The starting design was a 118-residue nanobody directed at a DUF433 domain-containing protein from Alkalilimnicola ehrlichii. Every structure and binding outcome described here was computed, and none was measured.

Target sequence: MPVIDRITSDPHILDGQPHIRGTQLTVRSIIDALIKYRNCERLLAEHPELDPEDVRAAAEFAANHADSRLAC

Starting nanobody: EVQLVESGGGLVQPGGSLRLSCTASGMISSLDFMGWYRQAPGNQRELAATIFFEFIGEYADSVKGRFTISRDKNTVYLQMNSLKPEDTAVYYCHLEEIRLRGGNLDYWGQGTQVTVSS

The two are predicted to dock like this:
């Protein structure tokens, strides 16, 4: 699936935070996990609901959307 | 395939400042950490700072509050303030490519000398 189809937001879900479609995993939490683990396979092992392209989608979404900088 | 071109470094007095820069070229993944490691004579190479996109990855405790890492696309900068003699080392630019499958790939620059001496 394309990146845009994997990331969704809804004002009634997670306070409108962008997240992986069909999960409670926010883009922010995936970025934090990548920084912590520095390894996609380890991140995916901790989150069996994700597939590898979800991780890429979250990273690309964060890179293109300035609001992800709020935690810096 | 990926080349790291770094600049900066030199001789400064204690309390001085230096700014290192490093540009990655070649086939670069969107899933990468860039940063700096340093190695003093007789010591192991140690992490100084890393950054993922514009998100701070990590600072070594010994440099927190004095060093600032920043990134603009494929170029990473290390602003080094309040330099101390113990900061004397060769500073290596580092790129770690995070692969979706398989192990990560590491790329290193040639290193630039930073000497802090009165």
């Amino acid at each position: 699936m394309p990146v845009i189809d994997r990331i969704t937001s809804d004002p009634h879900i997670l306070d409108g935070q962008p997240h992986i479609r069909g999960t409670q995993l926010t883009v922010r939490s995936i970025i934090d996990a990548l920084i912590k683990y520095r390894n996609c396979e380890r991140l995916l092992a901790e989150h069996p609901e994700l597939d590898p392209e979800d991780v890429r989608a979250a990273a690309e979404f964060a890179a293109n959307h300035a609001d992800s900088r709020l935690a810096c | 395939e990926v080349q790291l071109v770094e600049s900066g470094g030199g001789l400064v007095q204690p309390g001085g400042s230096l700014r290192l820069s490093c540009t990655a070229s070649g086939m670069i993944s969107s899933l990468d950490f860039m940063g700096w490691y340093r190695q003093a004579p007789g010591n192991q190479r140690e992490l100084a700072a890393t950054i993922f996109f514009e998100f701070i990855g990590e600072y070594a405790d010994s440099v927190k509050g004095r060093f600032t890492i920043s990134r603009d696309k494929n170029t990473v900068y290390l602003q080094m303030n309040s330099l101390k003699p113990e900061d004397t080392a060769v500073y290596y630019c580092h790129l770690e490519e995070i692969r979706l499958r398989g192990g990560n790939l590491d790329y290193w620059g040639q290193g630039t000398q930073v000497t802090v001496s009165s």

Numbering runs sequentially along each chain, with no antibody scheme. The nanobody sat on a largely helical surface. F33 in CDR1 and F52, F53 and F55 in CDR2 covered a hydrophobic patch formed by the target's I31, L34, I35, A59, A62 and A63. In CDR3, I98 lay along target residues R38 to C40, L100 rested on target P52 and R56, and the G102 backbone hydrogen-bonded to target E41. The target's R38 formed a salt bridge with binder E58 and a backbone hydrogen bond with binder N104.

## Mutant 1: position 100

L100->Q was predicted to weaken binding. Leucine had rested against the target's P52 and R56, whereas the glutamine mutant could not be placed reliably. A proline ring and an arginine's aliphatic stem probably suit a hydrocarbon better than a polar amide. The starting design remained the incumbent, the best so far.

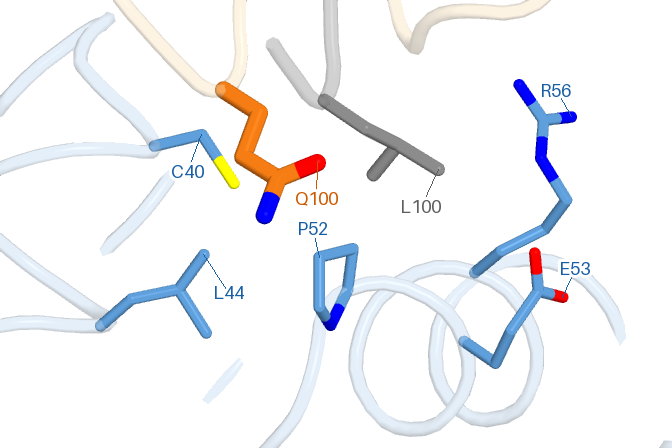
L100->Q near target P52 and R56, with the old side chain gray, the new one orange and target residues blue. Only one of the repeated predictions is pictured each time, with dashes for its possible hydrogen bonds; a bond that most other predictions lack is treated as absent in the text.

## Mutant 2: positions 96 and 98

With E96->Q/I98->L, computed binding went up, and this mutant became the incumbent. Position 96 only grazed target R38 either way. L98 kept isoleucine's contacts with target R38 and C40 but not N39. Binder L100 gained target C40 and V55, while binder F52 lost target I35. The differently branched leucine may have let CDR3 settle better, though neither substitution was tested alone.

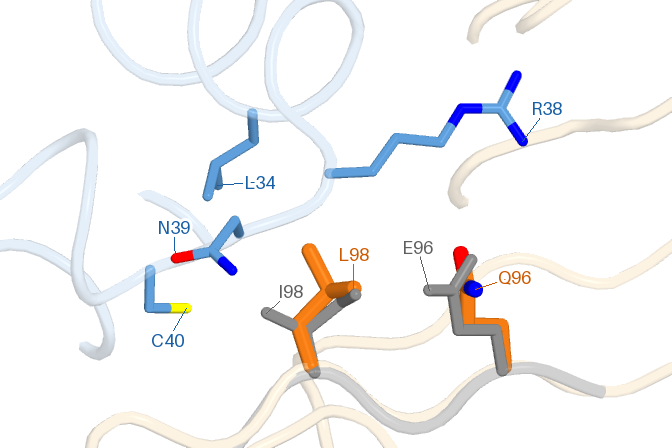
E96->Q/I98->L with target L34, R38, N39 and C40.

## Mutant 3: position 52

The modelled interface improved with F52->L, which was carried forward. Phenylalanine had touched the target's I31 and L34; leucine touched L34 and I35, and the neighbouring binder F53 gained target A62. A smaller hydrophobic side chain may have given that ring room to settle.

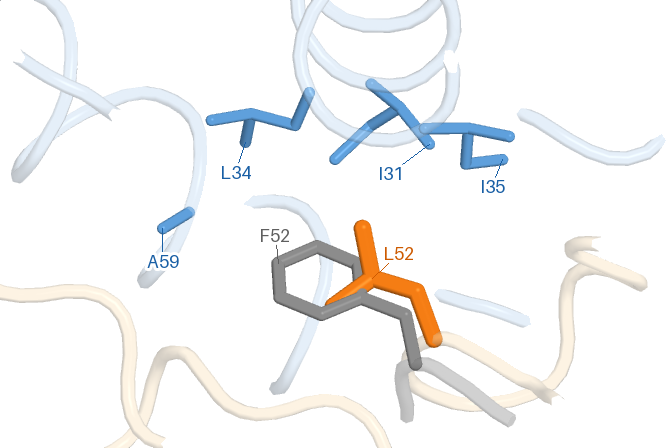
F52->L beside target I31, L34 and I35.

## Mutant 4: position 58

E58->Q had a negative predicted effect and was dropped. The salt bridge to target R38 became a hydrogen bond, and the glutamine also leaned on target I35. Other CDR2 contacts shifted, with binder F55 trading target I31 for A66, and binder L98 lost target C40. Either the missing charge or these rearrangements could have been responsible.

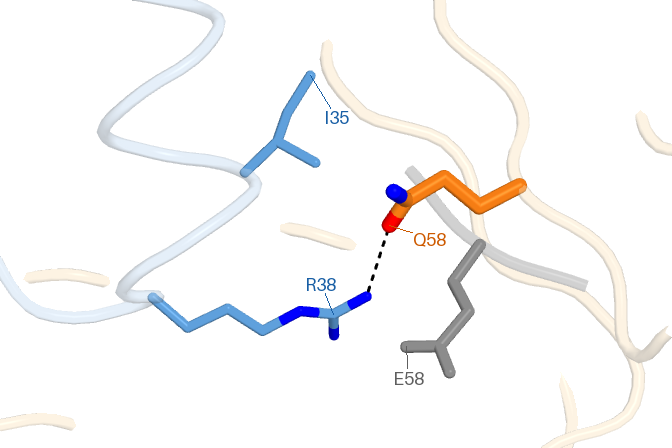
E58->Q with target I35 and R38.

## Mutant 5: positions 97 and 102

E97->R/G102->A was predicted to strengthen binding and gave a new incumbent. Position 97 had no stable target contact before or after, and position 102 only brushed target E41. Elsewhere, binder F55, L98 and R101 gained target A66, N39 and P52 respectively, while binder L52, E54 and F55 lost target I35, A66 and I31. Alanine may have stiffened CDR3, or the charge reversal may have helped, but the contacts do not settle it.

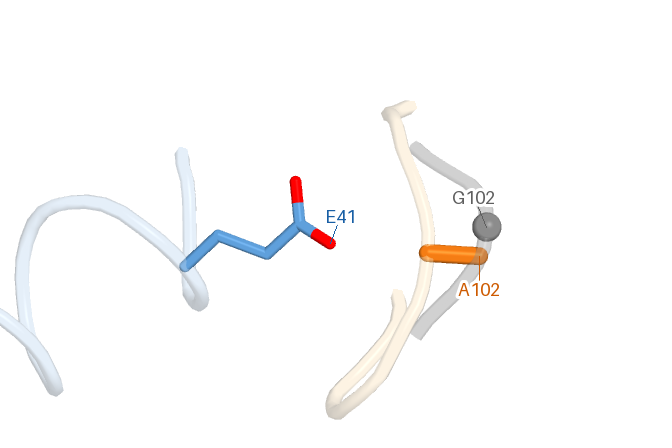
G102->A next to target E41.

## Mutant 6: position 104

Computed binding fell sharply with N104->E, and the incumbent stood. Asparagine had hydrogen-bonded to the backbone of target R38; with glutamate, no dependable pose emerged. An amide can donate a hydrogen bond to a backbone carbonyl and a carboxylate cannot, which plausibly explains the loss.

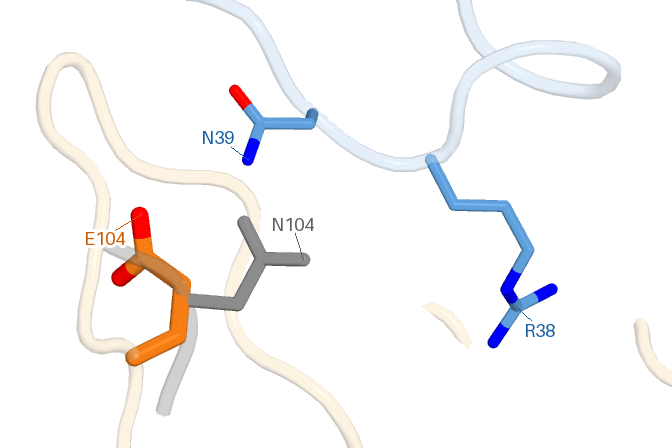
N104->E near target R38 and N39.

## Mutant 7: positions 55 and 98

F55->N/L98->A had a strongly negative predicted effect and was discarded. F55 had covered target A66, and L98 had lain along target R38, N39 and C40. The mutant had no reliable placement. Both substitutions removed hydrophobic bulk, so either or both could have mattered.

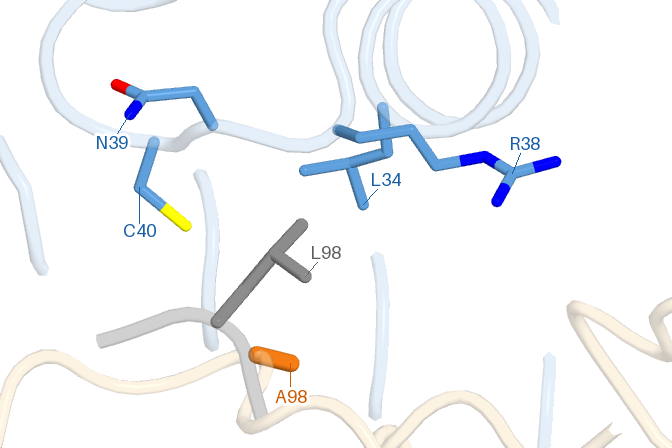
L98->A, overlaid on the earlier design's pose, with target R38, N39 and C40.

## Mutant 8: position 55

For F55->Y, the predicted effect was positive, and tyrosine entered the incumbent. The ring stayed on target A66 and added packing against A62, along with a hydrogen bond to that residue's backbone. Tyrosine probably suited this site by keeping the aromatic surface while offering a hydroxyl to the main chain.

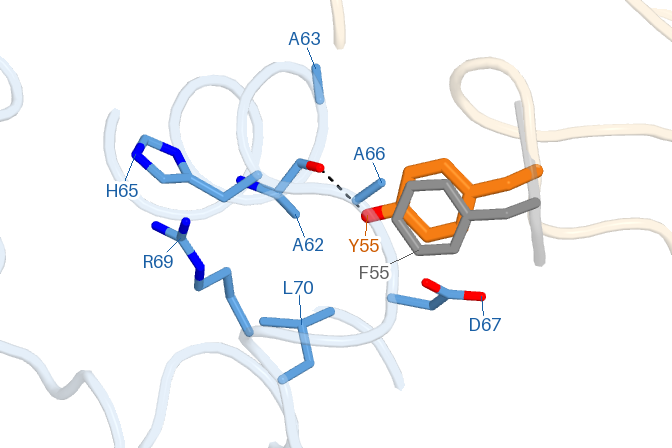
F55->Y beside target A62 and A66.

## Mutant 9: position 101

R101->G lowered computed binding and was not kept. Arginine had lain against target P52 and formed a salt bridge with target E53. Glycine lost both, and apparently neither its backbone hydrogen bond to target E41 nor a new contact between binder L100 and target C40 compensated.

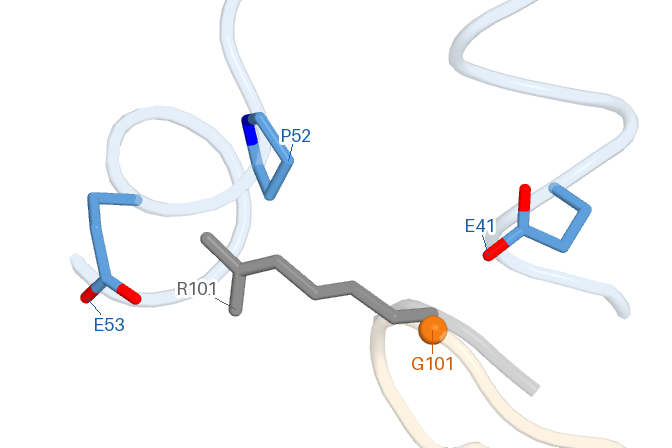
R101->G with target E41, P52 and E53.

## Mutant 10: position 56

I56->L left predicted binding about level, so the incumbent stayed. Isoleucine had packed against target I35, whereas leucine only skimmed target I31 and I35. Binder L100 gained target C40. The position seemed to tolerate either isomer.

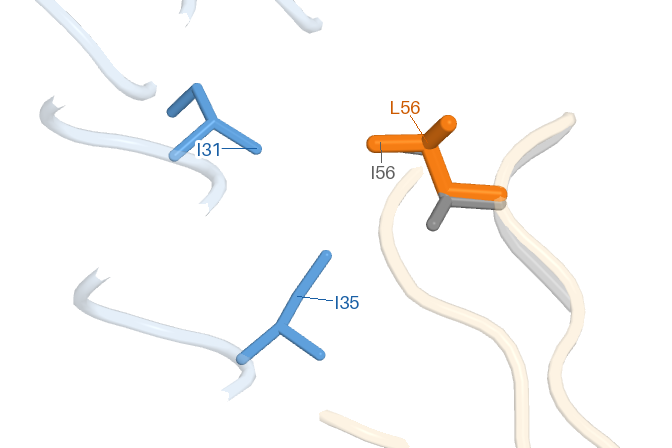
I56->L near target I31 and I35.

## Mutant 11: positions 31 and 100

The modelled interface deteriorated with L31->M/L100->N, and both were dropped. Methionine kept target A59 but exchanged L34 for C40. N100 still touched target P52 and hydrogen-bonded to its backbone and to target E53, yet gave up leucine's packing on target V55 and R56. Despite some new packing by binder F33 and Y55, F53 lost target I31 and A59, and Y55 lost its hydrogen bond. The new polar contacts apparently did not repay these losses, which cannot be assigned to one substitution.

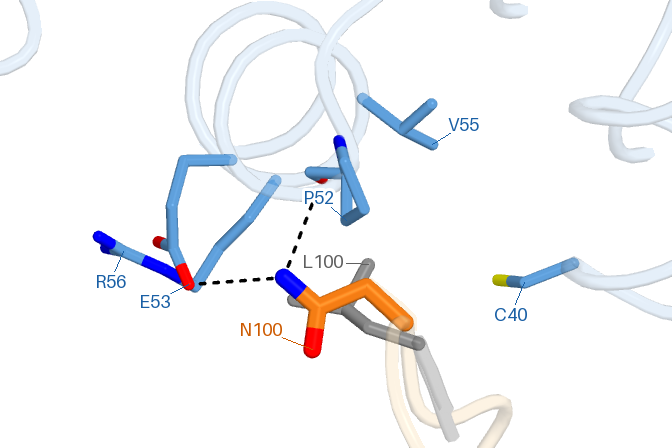
L100->N among target P52, E53, V55 and R56.

## Mutant 12: positions 100 and 102

L100->E/A102->R was predicted to weaken binding greatly, leaving the incumbent in place. Glutamate kept target P52 and formed a salt bridge with target R56, but lost the packing on V55 and R56. R102 found no lasting partner, although alanine had grazed target E41. Contacts also shifted across CDR1 and CDR2, and binder Y55 again lost its hydrogen bond. Placing charge on a partly hydrophobic site was a plausible cost, though R102 may have contributed.

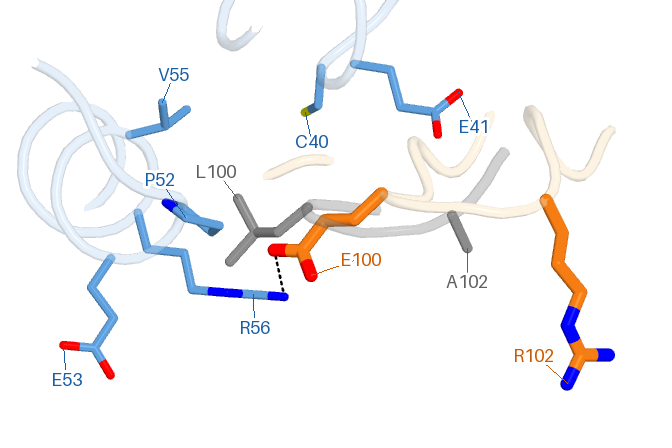
L100->E/A102->R with target E41, P52, V55 and R56.

## Mutant 13: positions 54 and 56

Computed binding hardly moved with E54->A/I56->L, and neither was adopted. Position 54 had no persistent target contact as either residue. L56 again replaced isoleucine's packing on target I35 with light touches on I31 and I35. Since I56->L alone had been neutral, the binder's E54 probably contributed little.

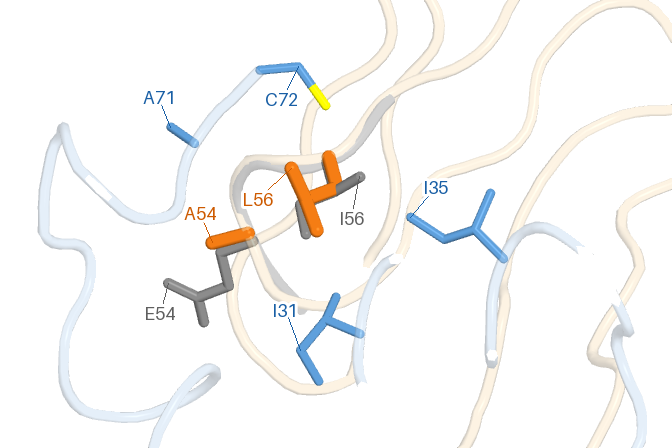
E54->A/I56->L with target I31 and I35.

## Mutant 14: position 58

E58->Y sent computed binding steeply down and was rejected. The salt bridge to target R38 vanished, tyrosine made no stable contact in its place, and binder S30 lost target E60. Unlike the earlier glutamine, the bulky ring apparently could not preserve a polar link to the arginine.

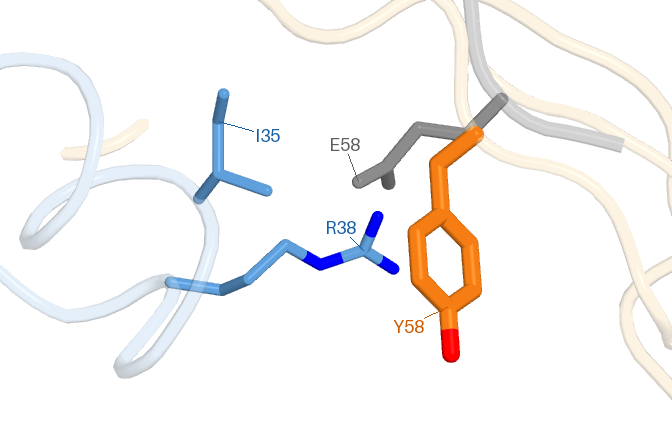
E58->Y near target I35 and R38.

## Mutant 15: positions 99 and 100

With R99->A/L100->D, the modelled interface deteriorated severely, and the incumbent was retained. R99 had only brushed target C40, while L100 had covered target P52, V55 and R56. The mutant yielded no trustworthy pose. The short, charged aspartate was the likelier cause, given the other results at position 100, but a structural role for R99 could not be excluded.

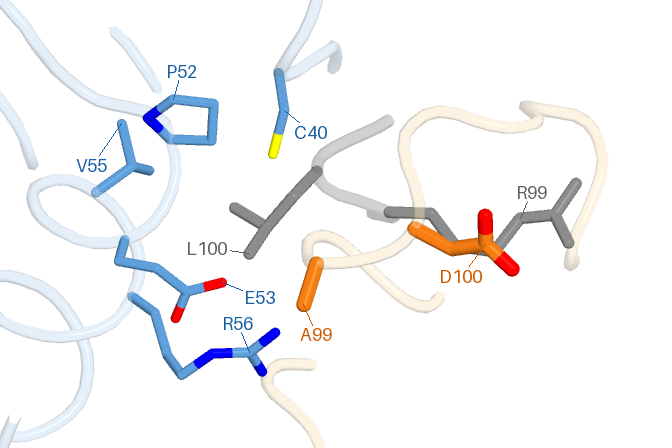
R99->A/L100->D, overlaid on the earlier design's pose, with target C40, P52, V55 and R56.

## Mutant 16: position 58

E58->Q, now on the updated incumbent, had essentially no predicted effect and was not adopted. Glutamine again replaced the salt bridge with a hydrogen bond to target R38 and packed against target I35. This time the surrounding contacts held, suggesting that a polar link to R38 could suffice and that the earlier penalty depended on context.

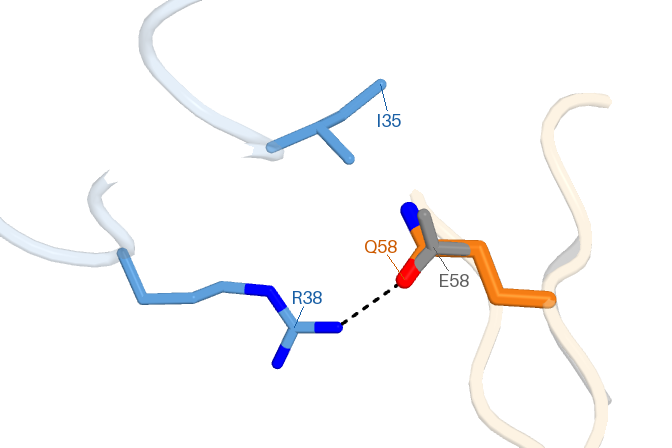
E58->Q beside target I35 and R38.

## The resulting design

The best design was mutant 8, carrying F52->L/F55->Y/E96->Q/E97->R/I98->L/G102->A. Its predicted binding was far better than the starting design's, and its interface was modelled with confidence.

Final nanobody: EVQLVESGGGLVQPGGSLRLSCTASGMISSLDFMGWYRQAPGNQRELAATILFEYIGEYADSVKGRFTISRDKNTVYLQMNSLKPEDTAVYYCHLQRLRLRAGNLDYWGQGTQVTVSS

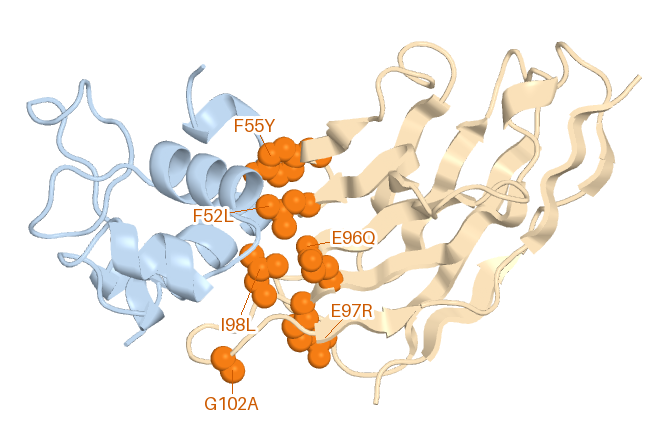
The whole final complex, with the target pale blue, the binder pale orange and side chains that differ from the start as orange spheres.

## What the predictions favored

The predictions favored hydrophobic cover over the target's helices. Binder L31, F33, F53 and I56 supplied it across target I31, L34, I35, A59, A62 and A63. Leucine was preferred to phenylalanine at binder position 52, and tyrosine to phenylalanine at 55, where it reached the backbone of target A62. In CDR3, the best design had leucine at 98 along target R38 to C40, and at 100 on target P52, V55 and R56.

Polar contacts mattered at specific points. Target R38 was best served by binder N104 at its backbone and E58 at its side chain, with glutamine at 58 tolerated in one of two backgrounds. Binder R101 paired with target E53. Positions 54 and 56 accepted the modest changes tried.

The predictions argued against glutamate at binder position 104, tyrosine at 58, glycine at 101, and shrinking 55 and 98 together. Every mutant with a polar or acidic residue at 100 had weaker computed binding, even when it formed new hydrogen bonds or a salt bridge, although only glutamine was tested alone.